# Side-chain changes in a minibinder against CheD

The starting design is a 76-residue helical minibinder that lies against its target, the probable bacterial chemoreceptor glutamine deamidase CheD, using its second and third helices. All structures and binding outcomes here are computed, and none was measured.

Target sequence: MTLEGNVIVGIAESAVVRVPLVLETKALGSCLGVAIYDCVAHSAGLLHAMLPERSAARSSARHKNSKFVDSGIRELVDGILKIGGKRLNLRAKIAGGANMFPSIQSSAPGIGARNYETALAVLDDLGIPLVASDVGGNYGRSVLFFTKTLQMLIKSINAADKTT

Starting binder sequence: MKEVLRLLKKMERLLDELKAAGKKAEDHYKRYKKLFKIFKKIAADPNITEKQIAQLAFLIRQAMMEIGYYIDLALN

Co-folded model of the target and the binder:
């Protein structure tokens, strides 16, 4: 719920809304912000996922679906379909997935990169086109998604705002 | 500053868990232990501002999330 017209999506959360609401999430470091929307009806959801996969790790079963990119995207899609969205109308836009600590980076992809890779795989499996992405780097982002225009506004401290 | 110190204690406990997760976690432990030492040095700066304290708390939370992920991977 928002007092200023925006629906706030916290870390490891998601929300699904109809036009003319605005979805917002802040503090995207290595976390991934995933917007999925019906390009005809403009119903939409926003996910703020922390980790790539709901893997078989022993603790993963005790967590929300929206904590993970894979289960979070599937739950978001289900939510949009339940409010009348059409599978063939769904599109996605993504932001986040940064490498916040490049000074200690290993040769293997970091969590941010893995979050993005997982999102690509799940969207492909679901047949949902990725329309735009603003991922990587080493800085934090905030995102607003406007259901009226289907635009995503991406804010970061050290760069000009970007609309996609 | 109380929040940063609380987070550093939590991060240290997570690093202990990561070290205990075995050989698969050894490289991750070394990398995040180095980061922990950097965070402690920043937190000890007597000229640190409130804005810098808030930024540090954010970074510590990010590091803790990453450590937790690598613990899970190592324990599989």
């Amino acid at each position: 719920m928002t007092l200023e017209g925006n629906v706030i999506v916290g870390i490891a959360e998601s929300a699904v809304v109809r036009v003319p609401l605005v979805l917002e999430t802040k503090a995207l470091g290595s976390c991934l912000g995933v917007a999925i929307y019906d390009c005809v009806a403009h119903s939409a959801g926003l996910l703020h996922a922390m980790l790539p996969e709901r893997s078989a790790a022993r603790s993963s079963a005790r967590h929300k679906n929206s904590k993970f990119v894979d289960s979070g995207i599937r739950e978001l899609v289900d939510g949009i379909l339940k409010i009348g969205g059409k599978r063939l109308n769904l599109r996605a836009k993504i932001a986040g997935g940064a490498n916040m600590f490049p000074s200690i980076q290993s040769s293997a992809p970091g969590i941010g990169a893995r979050n993005y890779e997982t999102a690509l795989a799940v969207l492909d499996d679901l047949g949902i086109p990725l329309v735009a992405s603003d991922v990587g780097g080493n800085y934090g982002r905030s995102v607003l998604f406007f259901t009226k225009t289907l635009q995503m506004l991406i804010k970061s401290i050290n760069a000009a705002d970007k609309t996609t | 500053m109380k929040e940063v110190l609380r987070l550093l204690k939590k991060m240290e406990r997570l690093l202990d868990e990561l070290k205990a997760a075995g050989k698969k976690a050894e490289d991750h432990y070394k990398r995040y232990k180095k980061l922990f030492k950097i965070f402690k040095k920043i937190a000890a700066d007597p000229n640190i501002t409130e804005k810098q304290i808030a930024q540090l708390a954010f970074l510590i939370r990010q590091a803790m999330m990453e450590i937790g992920y690598y613990i899970d991977l190592a324990l599989n």

From the binder's second helix, Arg31, Tyr32 and Leu35 meet the target's loop residue Ile104. Binder residues Leu35, Phe39, Leu59, Gln62, Ala63 and Glu66 surround Phe101 of the same loop. The third helix also reaches the target's Ala27 through Phe58, Met50 through Met65, and Ile111 through Glu66, Tyr69 and Tyr70. Each mutant is built on, and compared with, the best design so far, called the working design.

## Valine in place of Tyr32

Valine in place of Tyr32 is predicted to diminish binding. The tyrosine ring rests on the target's Ile104, whereas valine makes no steady target contact, probably because it is too short. The binder's Glu66 also loses touch with target Phe101.

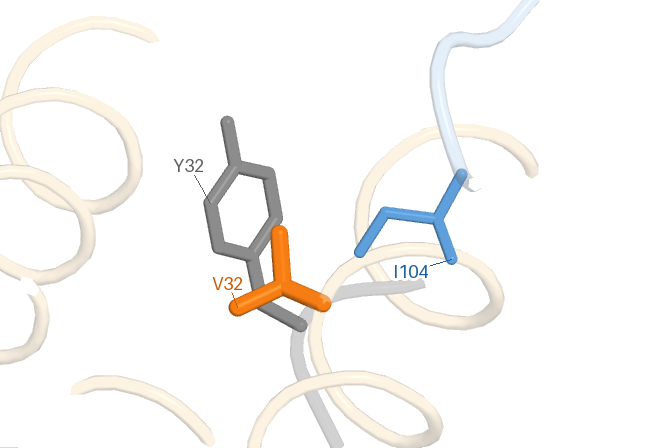
Valine in place of Tyr32 near Ile104, with the old side chain gray, the new one orange and target residues blue. Dashes in these pictures mark polar contacts in a single prediction; only those that persist from model to model count as bonds in the text.

## Phenylalanine, asparagine and glutamate in place of Tyr32, Tyr69 and Tyr70

With phenylalanine at 32, asparagine at 69 and glutamate at 70, predicted binding is reduced. Phe32 still meets the target's Ile104. Asn69 keeps target Leu51 and Ile111 but gives up Pro52 and the hydrogen bond to Arg114. Glu70 only grazes Ile111, which the binder's Glu66 also leaves. Poorer cover of this hydrophobic residue may be the cost, though no single change can be blamed.

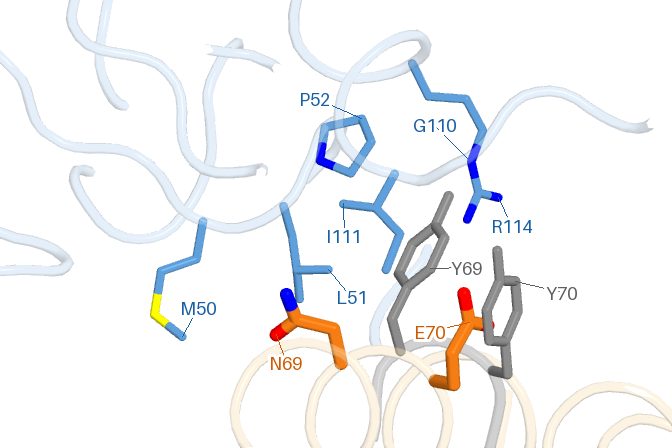
Asparagine and glutamate in place of Tyr69 and Tyr70, with target Leu51, Pro52, Ile111 and Arg114.

## Tyrosine in place of Ala63

Putting tyrosine in place of Ala63 lowers predicted binding. Both residues touch the target's Phe101, but the surroundings rearrange. The binder's Arg31 trades its hydrogen bond to the Ile104 backbone for one to Ala108, Tyr32 leaves Ile104, and Phe58 leaves Met100. Despite some new contacts, the large ring seems to crowd the target loop.

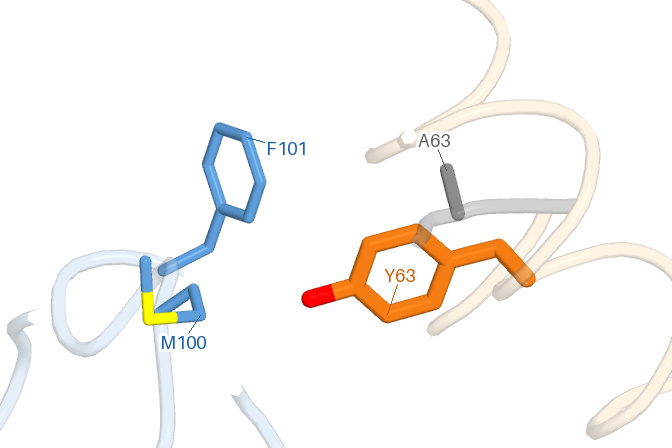
Tyrosine in place of Ala63, beside target Met100 and Phe101.

## Tyrosine in place of Glu66

Tyrosine in place of Glu66 is predicted to diminish binding sharply, and the complex can no longer be modelled reliably. Glutamate lies against both Phe101 and Ile111 of the target, in a space that may not accommodate a rigid ring.

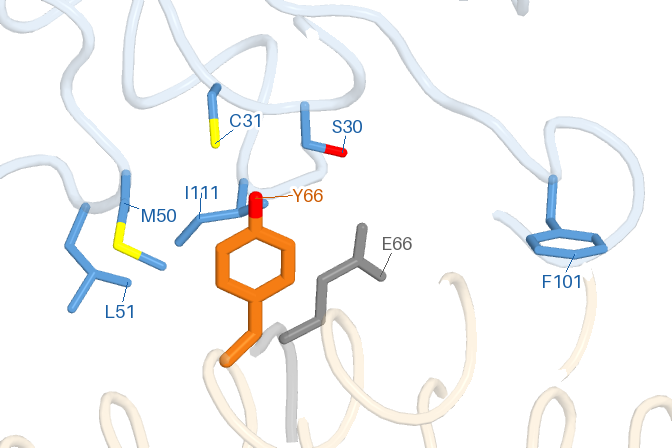
Tyrosine in place of Glu66, among target residues including Ser30, Phe101 and Ile111.

## Aspartate in place of Glu66

With aspartate in place of Glu66, predicted binding is essentially unchanged. One methylene shorter, it keeps the negative charge and the contact with the target's Ile111 but no longer reaches Phe101. The working design keeps glutamate.

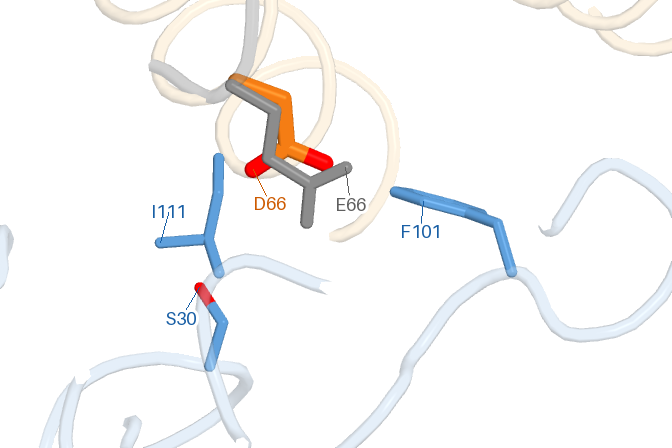
Aspartate in place of Glu66, with target Ser30, Phe101 and Ile111.

## Proline, methionine and isoleucine in place of Lys23, Lys40 and Met65

Proline at 23, methionine at 40 and isoleucine at 65 are together predicted to boost binding. Positions 23 and 40, in the second helix, have no steady target contact before or after, and Ile65 lies on the target's Met50 just as methionine does. The contacts therefore explain neither the gain nor which change supplies it. All three enter the working design.

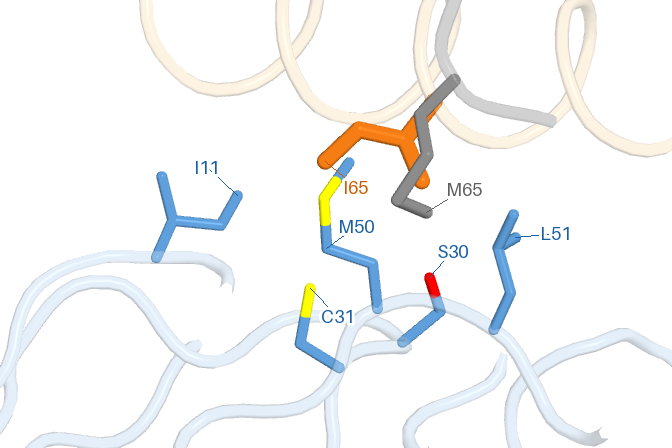
Isoleucine in place of Met65, near target Ile11, Met50 and Leu51.

## Threonine, glutamine and glutamine in place of Arg31, Glu66 and Asn76

Threonine at 31 with glutamines at 66 and 76 greatly reduces predicted binding. Thr31 touches the target's Ile104 but loses arginine's backbone hydrogen bond and its contact with Ser106. Gln66 retains Phe101 and Ile111, without the charge. At the binder's tip, Gln76 lacks asparagine's hydrogen bond to the target's Ala56 backbone. The binder shifts, and contacts from its tyrosines 32, 69 and 70 go too, so the damage cannot be assigned to one change.

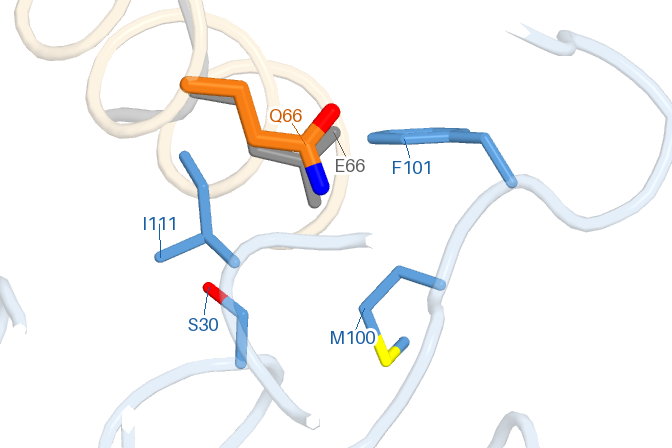
Glutamine in place of Glu66, with target Ser30, Met100, Phe101 and Ile111.

## Tyrosine in place of Phe39

Predicted binding falls with tyrosine in place of Phe39. The ring still meets the target's Phe101, but the binder moves, and much of the Tyr63 pattern returns: Arg31 switches its hydrogen bond from Ile104 to Ala108, Tyr32 leaves Ile104, and Phe58 leaves Met100. The added hydroxyl may fit poorly in this nonpolar cluster.

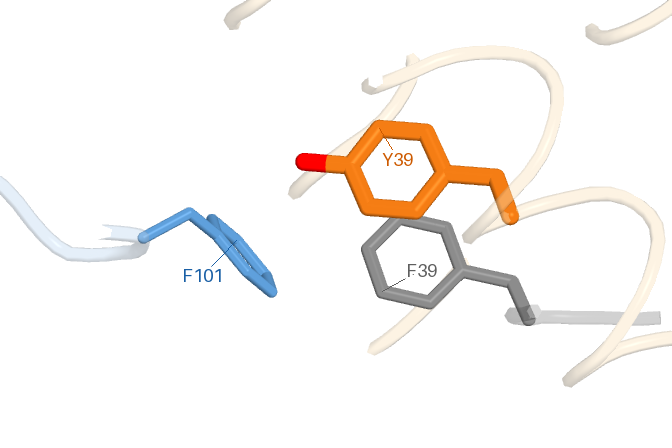
Tyrosine in place of Phe39, next to target Phe101.

## Glutamine in place of Leu59

Glutamine in place of Leu59 is predicted to boost binding. Like leucine, it lies against the target's Phe101, and the binder's Lys34 gains a contact with Ile104. Glutamine may offer its methylenes to the ring while leaving its amide in solvent, though the contacts do not establish this. The change is carried forward.

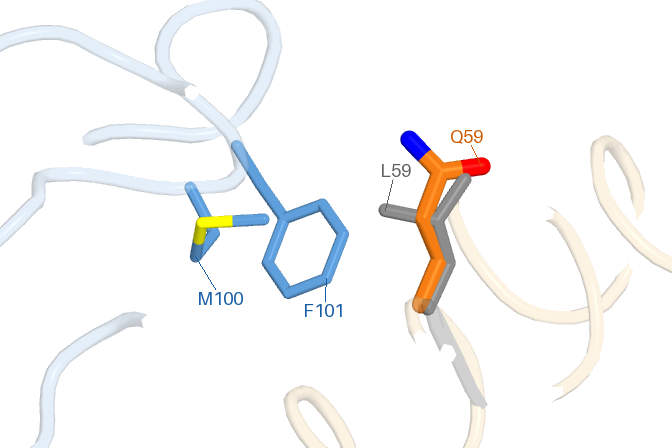
Glutamine in place of Leu59, beside target Met100 and Phe101.

## Glutamate in place of Arg31

With glutamate in place of Arg31, predicted binding is reduced. Glutamate still touches the target's Ile104, but the backbone hydrogen bond and the Ser106 contact disappear, as does the Lys34 contact with Ile104. A carboxylate cannot donate to a backbone carbonyl as arginine can. Since threonine also loses this bond, reach probably matters as well as a donor group.

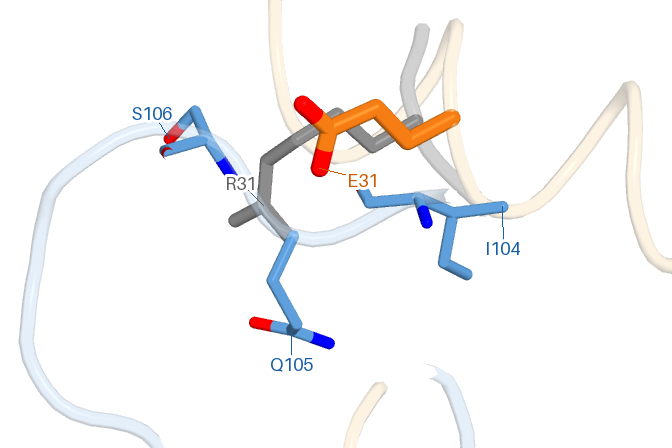
Glutamate in place of Arg31, along target Ile104, Gln105 and Ser106.

## Lysine in place of Glu66

Lysine in place of Glu66 causes a steep drop in predicted binding and leaves no dependable docking arrangement. Glutamate's neighbours on the target, Phe101 and Ile111, are uncharged, so no broken salt bridge explains it. The site may simply be unable to bury a longer, positive side chain.

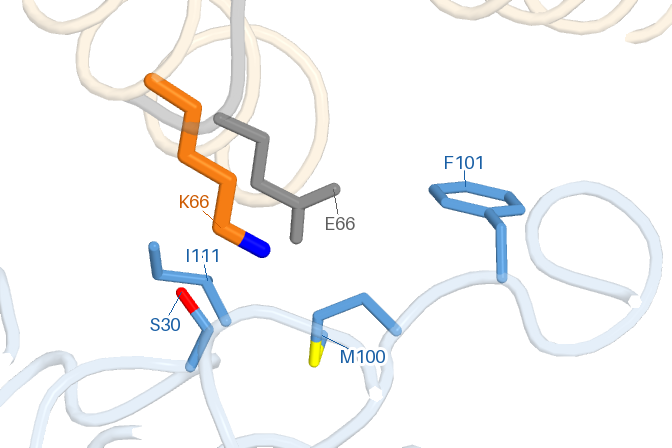
Lysine in place of Glu66, with target Ser30, Met100, Phe101 and Ile111.

## Aspartate in place of Glu66, alongside Gln59

In the current working design, aspartate in place of Glu66 is predicted to diminish binding. It again keeps the target's Ile111 and loses Phe101, but now the Lys34 contact with Ile104 goes too. That extra loss may be why a previously neutral change has a cost in this background.

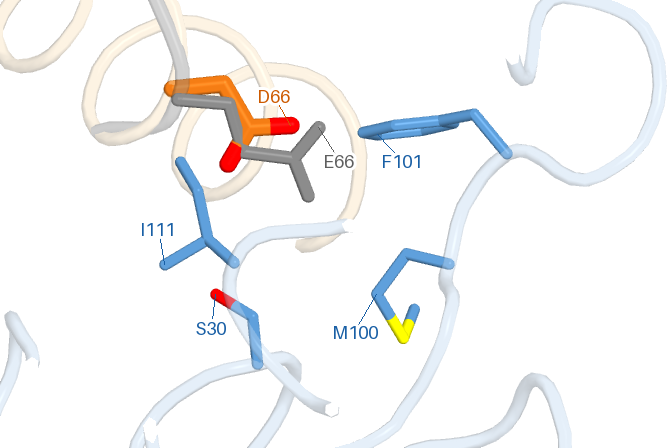
Aspartate in place of Glu66, near target Ser30, Met100, Phe101 and Ile111.

## Aspartate in place of Leu35

Predicted binding is severely reduced by aspartate in place of Leu35, and no credible complex emerges. Leucine bridges the target's Phe101 and Ile104. A short, charged side chain would cover little of either and would be costly to strip of water.

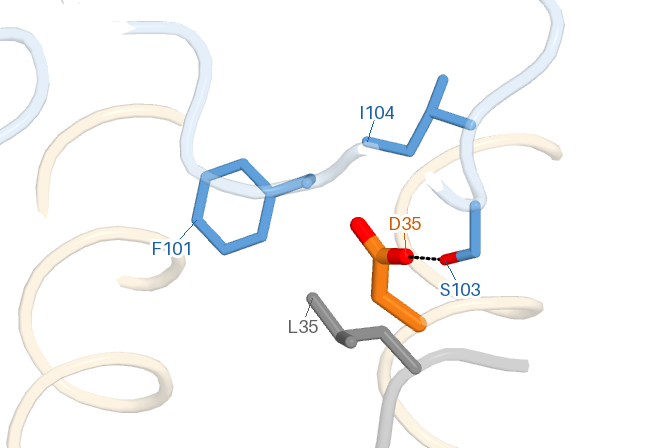
Aspartate in place of Leu35, with target Phe101, Ser103 and Ile104.

## Tryptophan, lysine and methionine in place of Tyr32, Leu35 and Phe39

Tryptophan at 32, lysine at 35 and methionine at 39 together lower predicted binding. Trp32 reaches the target's Phe101 as well as Ile104, and Met39 stays on Phe101. Lys35 touches both residues, presumably through a hydrocarbon stem that aspartate lacks. Elsewhere, binder Arg31 loses Ser106, Lys34 loses Ile104, and Tyr69 loses its packing against Arg114. The cluster survives but may fit less well, with no one change isolated as the cause.

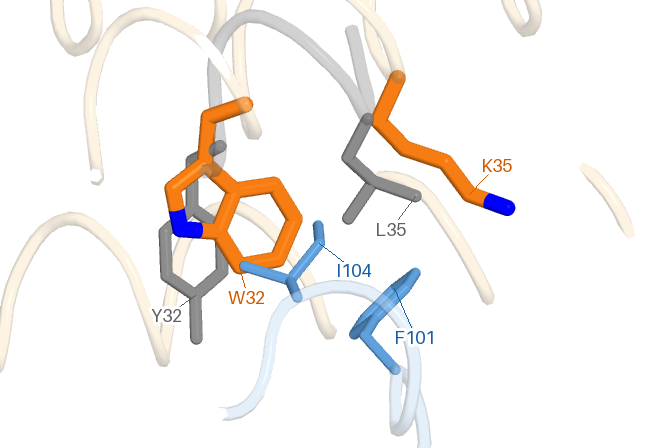
Lysine and tryptophan in place of Leu35 and Tyr32, facing target Phe101 and Ile104.

## Histidine, leucine and phenylalanine in place of Gln59, Glu66 and Leu73

Histidine at 59, leucine at 66 and phenylalanine at 73 are predicted to diminish binding greatly, with no trustworthy placement of the binder. In the working design, Gln59 and Glu66 both meet the target's Phe101, while Leu73 only brushes Ala56. The other results at 66 make leucine a suspect, but either new ring could contribute.

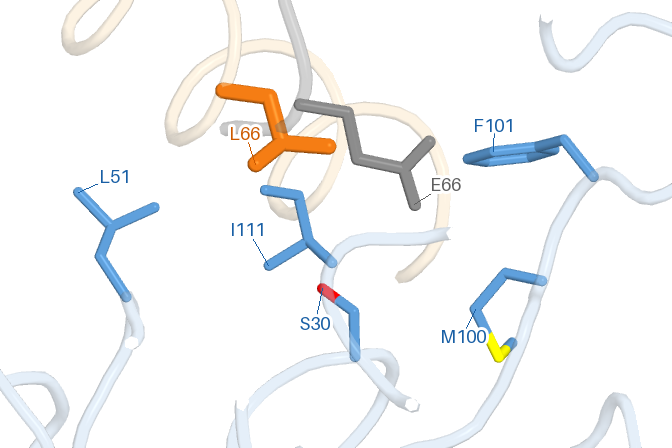
Leucine in place of Glu66, among target residues including Leu51, Phe101 and Ile111.

## Methionine in place of Phe58

With methionine in place of Phe58, predicted binding drops a long way. The ring spans the target's Ala27, Met100 and Gly140, whereas methionine only skims Ala27. Binder Gln62 and Glu66 gain hydrogen bonds to Ser30, but Arg31 loses its hold on Ile104 and Ser106. The broad ring appears to help seat the whole binder.

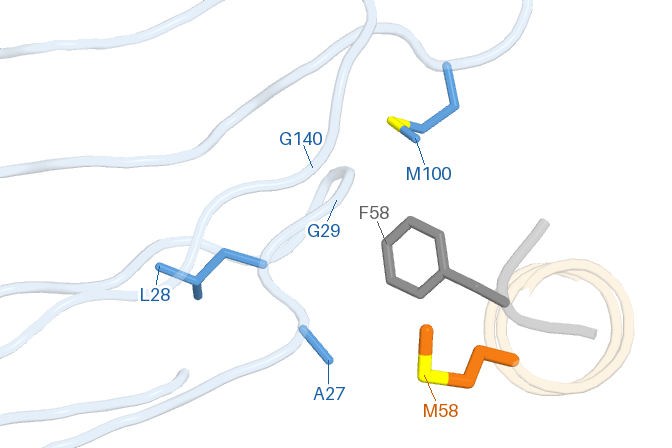
Methionine in place of Phe58, with target Ala27, Met100 and Gly140.

## Valine in place of Tyr69

With valine in place of Tyr69, predicted binding is improved. Valine keeps the target's Leu51 and Ile111 while giving up Pro52 and Arg114. Binder Gln62 exchanges its hydrogen bond to the Ser30 backbone for bonds to the Ala27 and Gly29 backbone, Ile65 moves from Met50 to Ile11, and Asp72 loses a salt bridge with Arg58. A compact side chain may let the third helix settle more favorably. Asparagine is also small, but it is polar and comes with other changes in its mutant. Valine joins the working design.

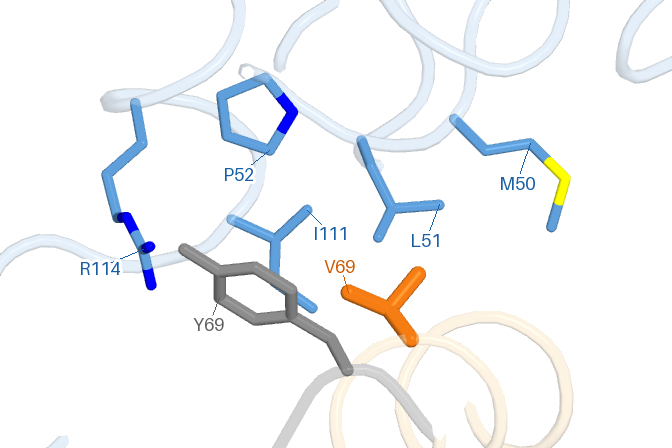
Valine in place of Tyr69, with target Leu51, Pro52, Ile111 and Arg114.

## Methionine in place of Gln55

Methionine in place of Gln55 leaves predicted binding about the same. This third-helix glutamine has no steady target contact, while methionine reaches the target's Ile157. The added contact seems too peripheral to matter and is not kept.

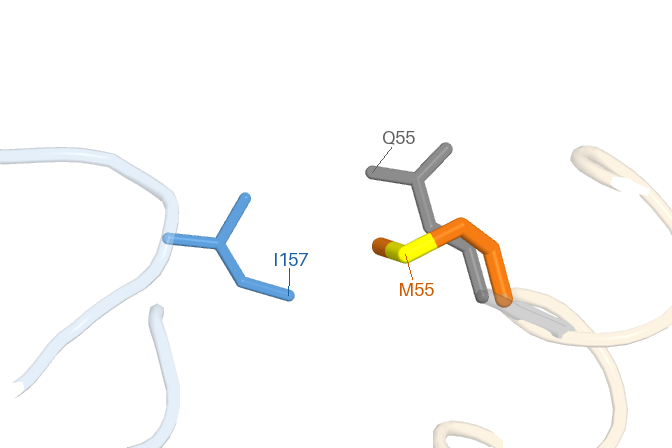
Methionine in place of Gln55, near target Ile157.

## Methionine, histidine and glutamate in place of Leu18, Asp27 and Gln52

Methionine at 18, histidine at 27 and glutamate at 52 make little difference to predicted binding. Positions 18 and 52 stay clear of the target, and histidine, like aspartate, merely grazes its Ser106. Binder Val69 picks up Met50 without evident benefit, and the working design stands.

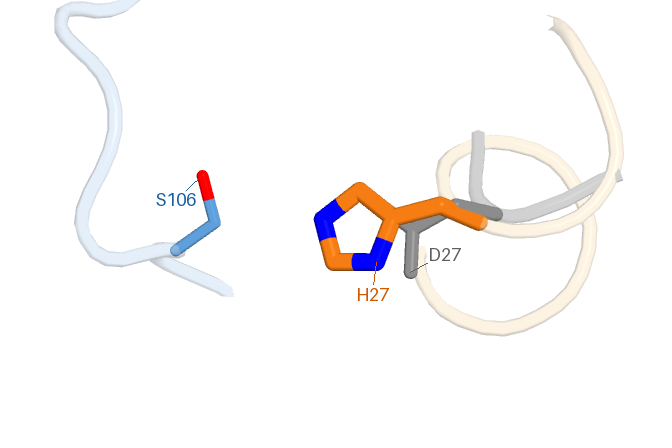
Histidine in place of Asp27, near target Ser106.

## The final design and what CheD wants

The best design overall carries Pro23, Met40, Gln59, Ile65 and Val69. Its predicted binding is far better than that of the start, and its interface is modelled with confidence.

Final binder sequence: MKEVLRLLKKMERLLDELKAAGPKAEDHYKRYKKLFKIFMKIAADPNITEKQIAQLAFQIRQAMIEIGVYIDLALN

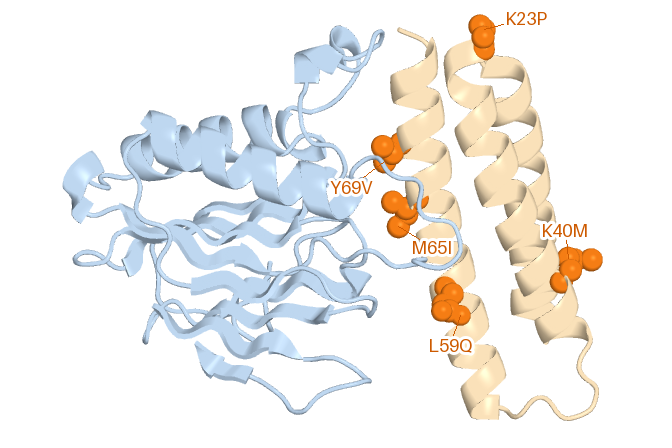
The final complex, with the target pale blue, the binder pale orange and the side chains that differ from the start as orange spheres.

The predictions favor a close, mostly nonpolar fit around the target's Phe101 and Ile104: a large ring at binder position 32, leucine at 35, phenylalanine at 39 and a small residue at 63, with glutamine preferred to leucine at 59. They also favor arginine at 31 to hydrogen-bond with the Ile104 backbone, phenylalanine at 58 over Ala27 and Gly140, and glutamate at 66 between Phe101 and Ile111. Compact valine at 69 suits the target's Leu51 and Ile111. Gln62 and Asn76 add hydrogen bonds to the target backbone, though neither is changed on its own.

The predictions argue against a short, charged residue at 35, extra bulk at 39 or 63, trading away the ring at 32 or 58, and above all a bulky or positive side chain at 66. An added contact at the rim, as at 55, brings no predicted gain.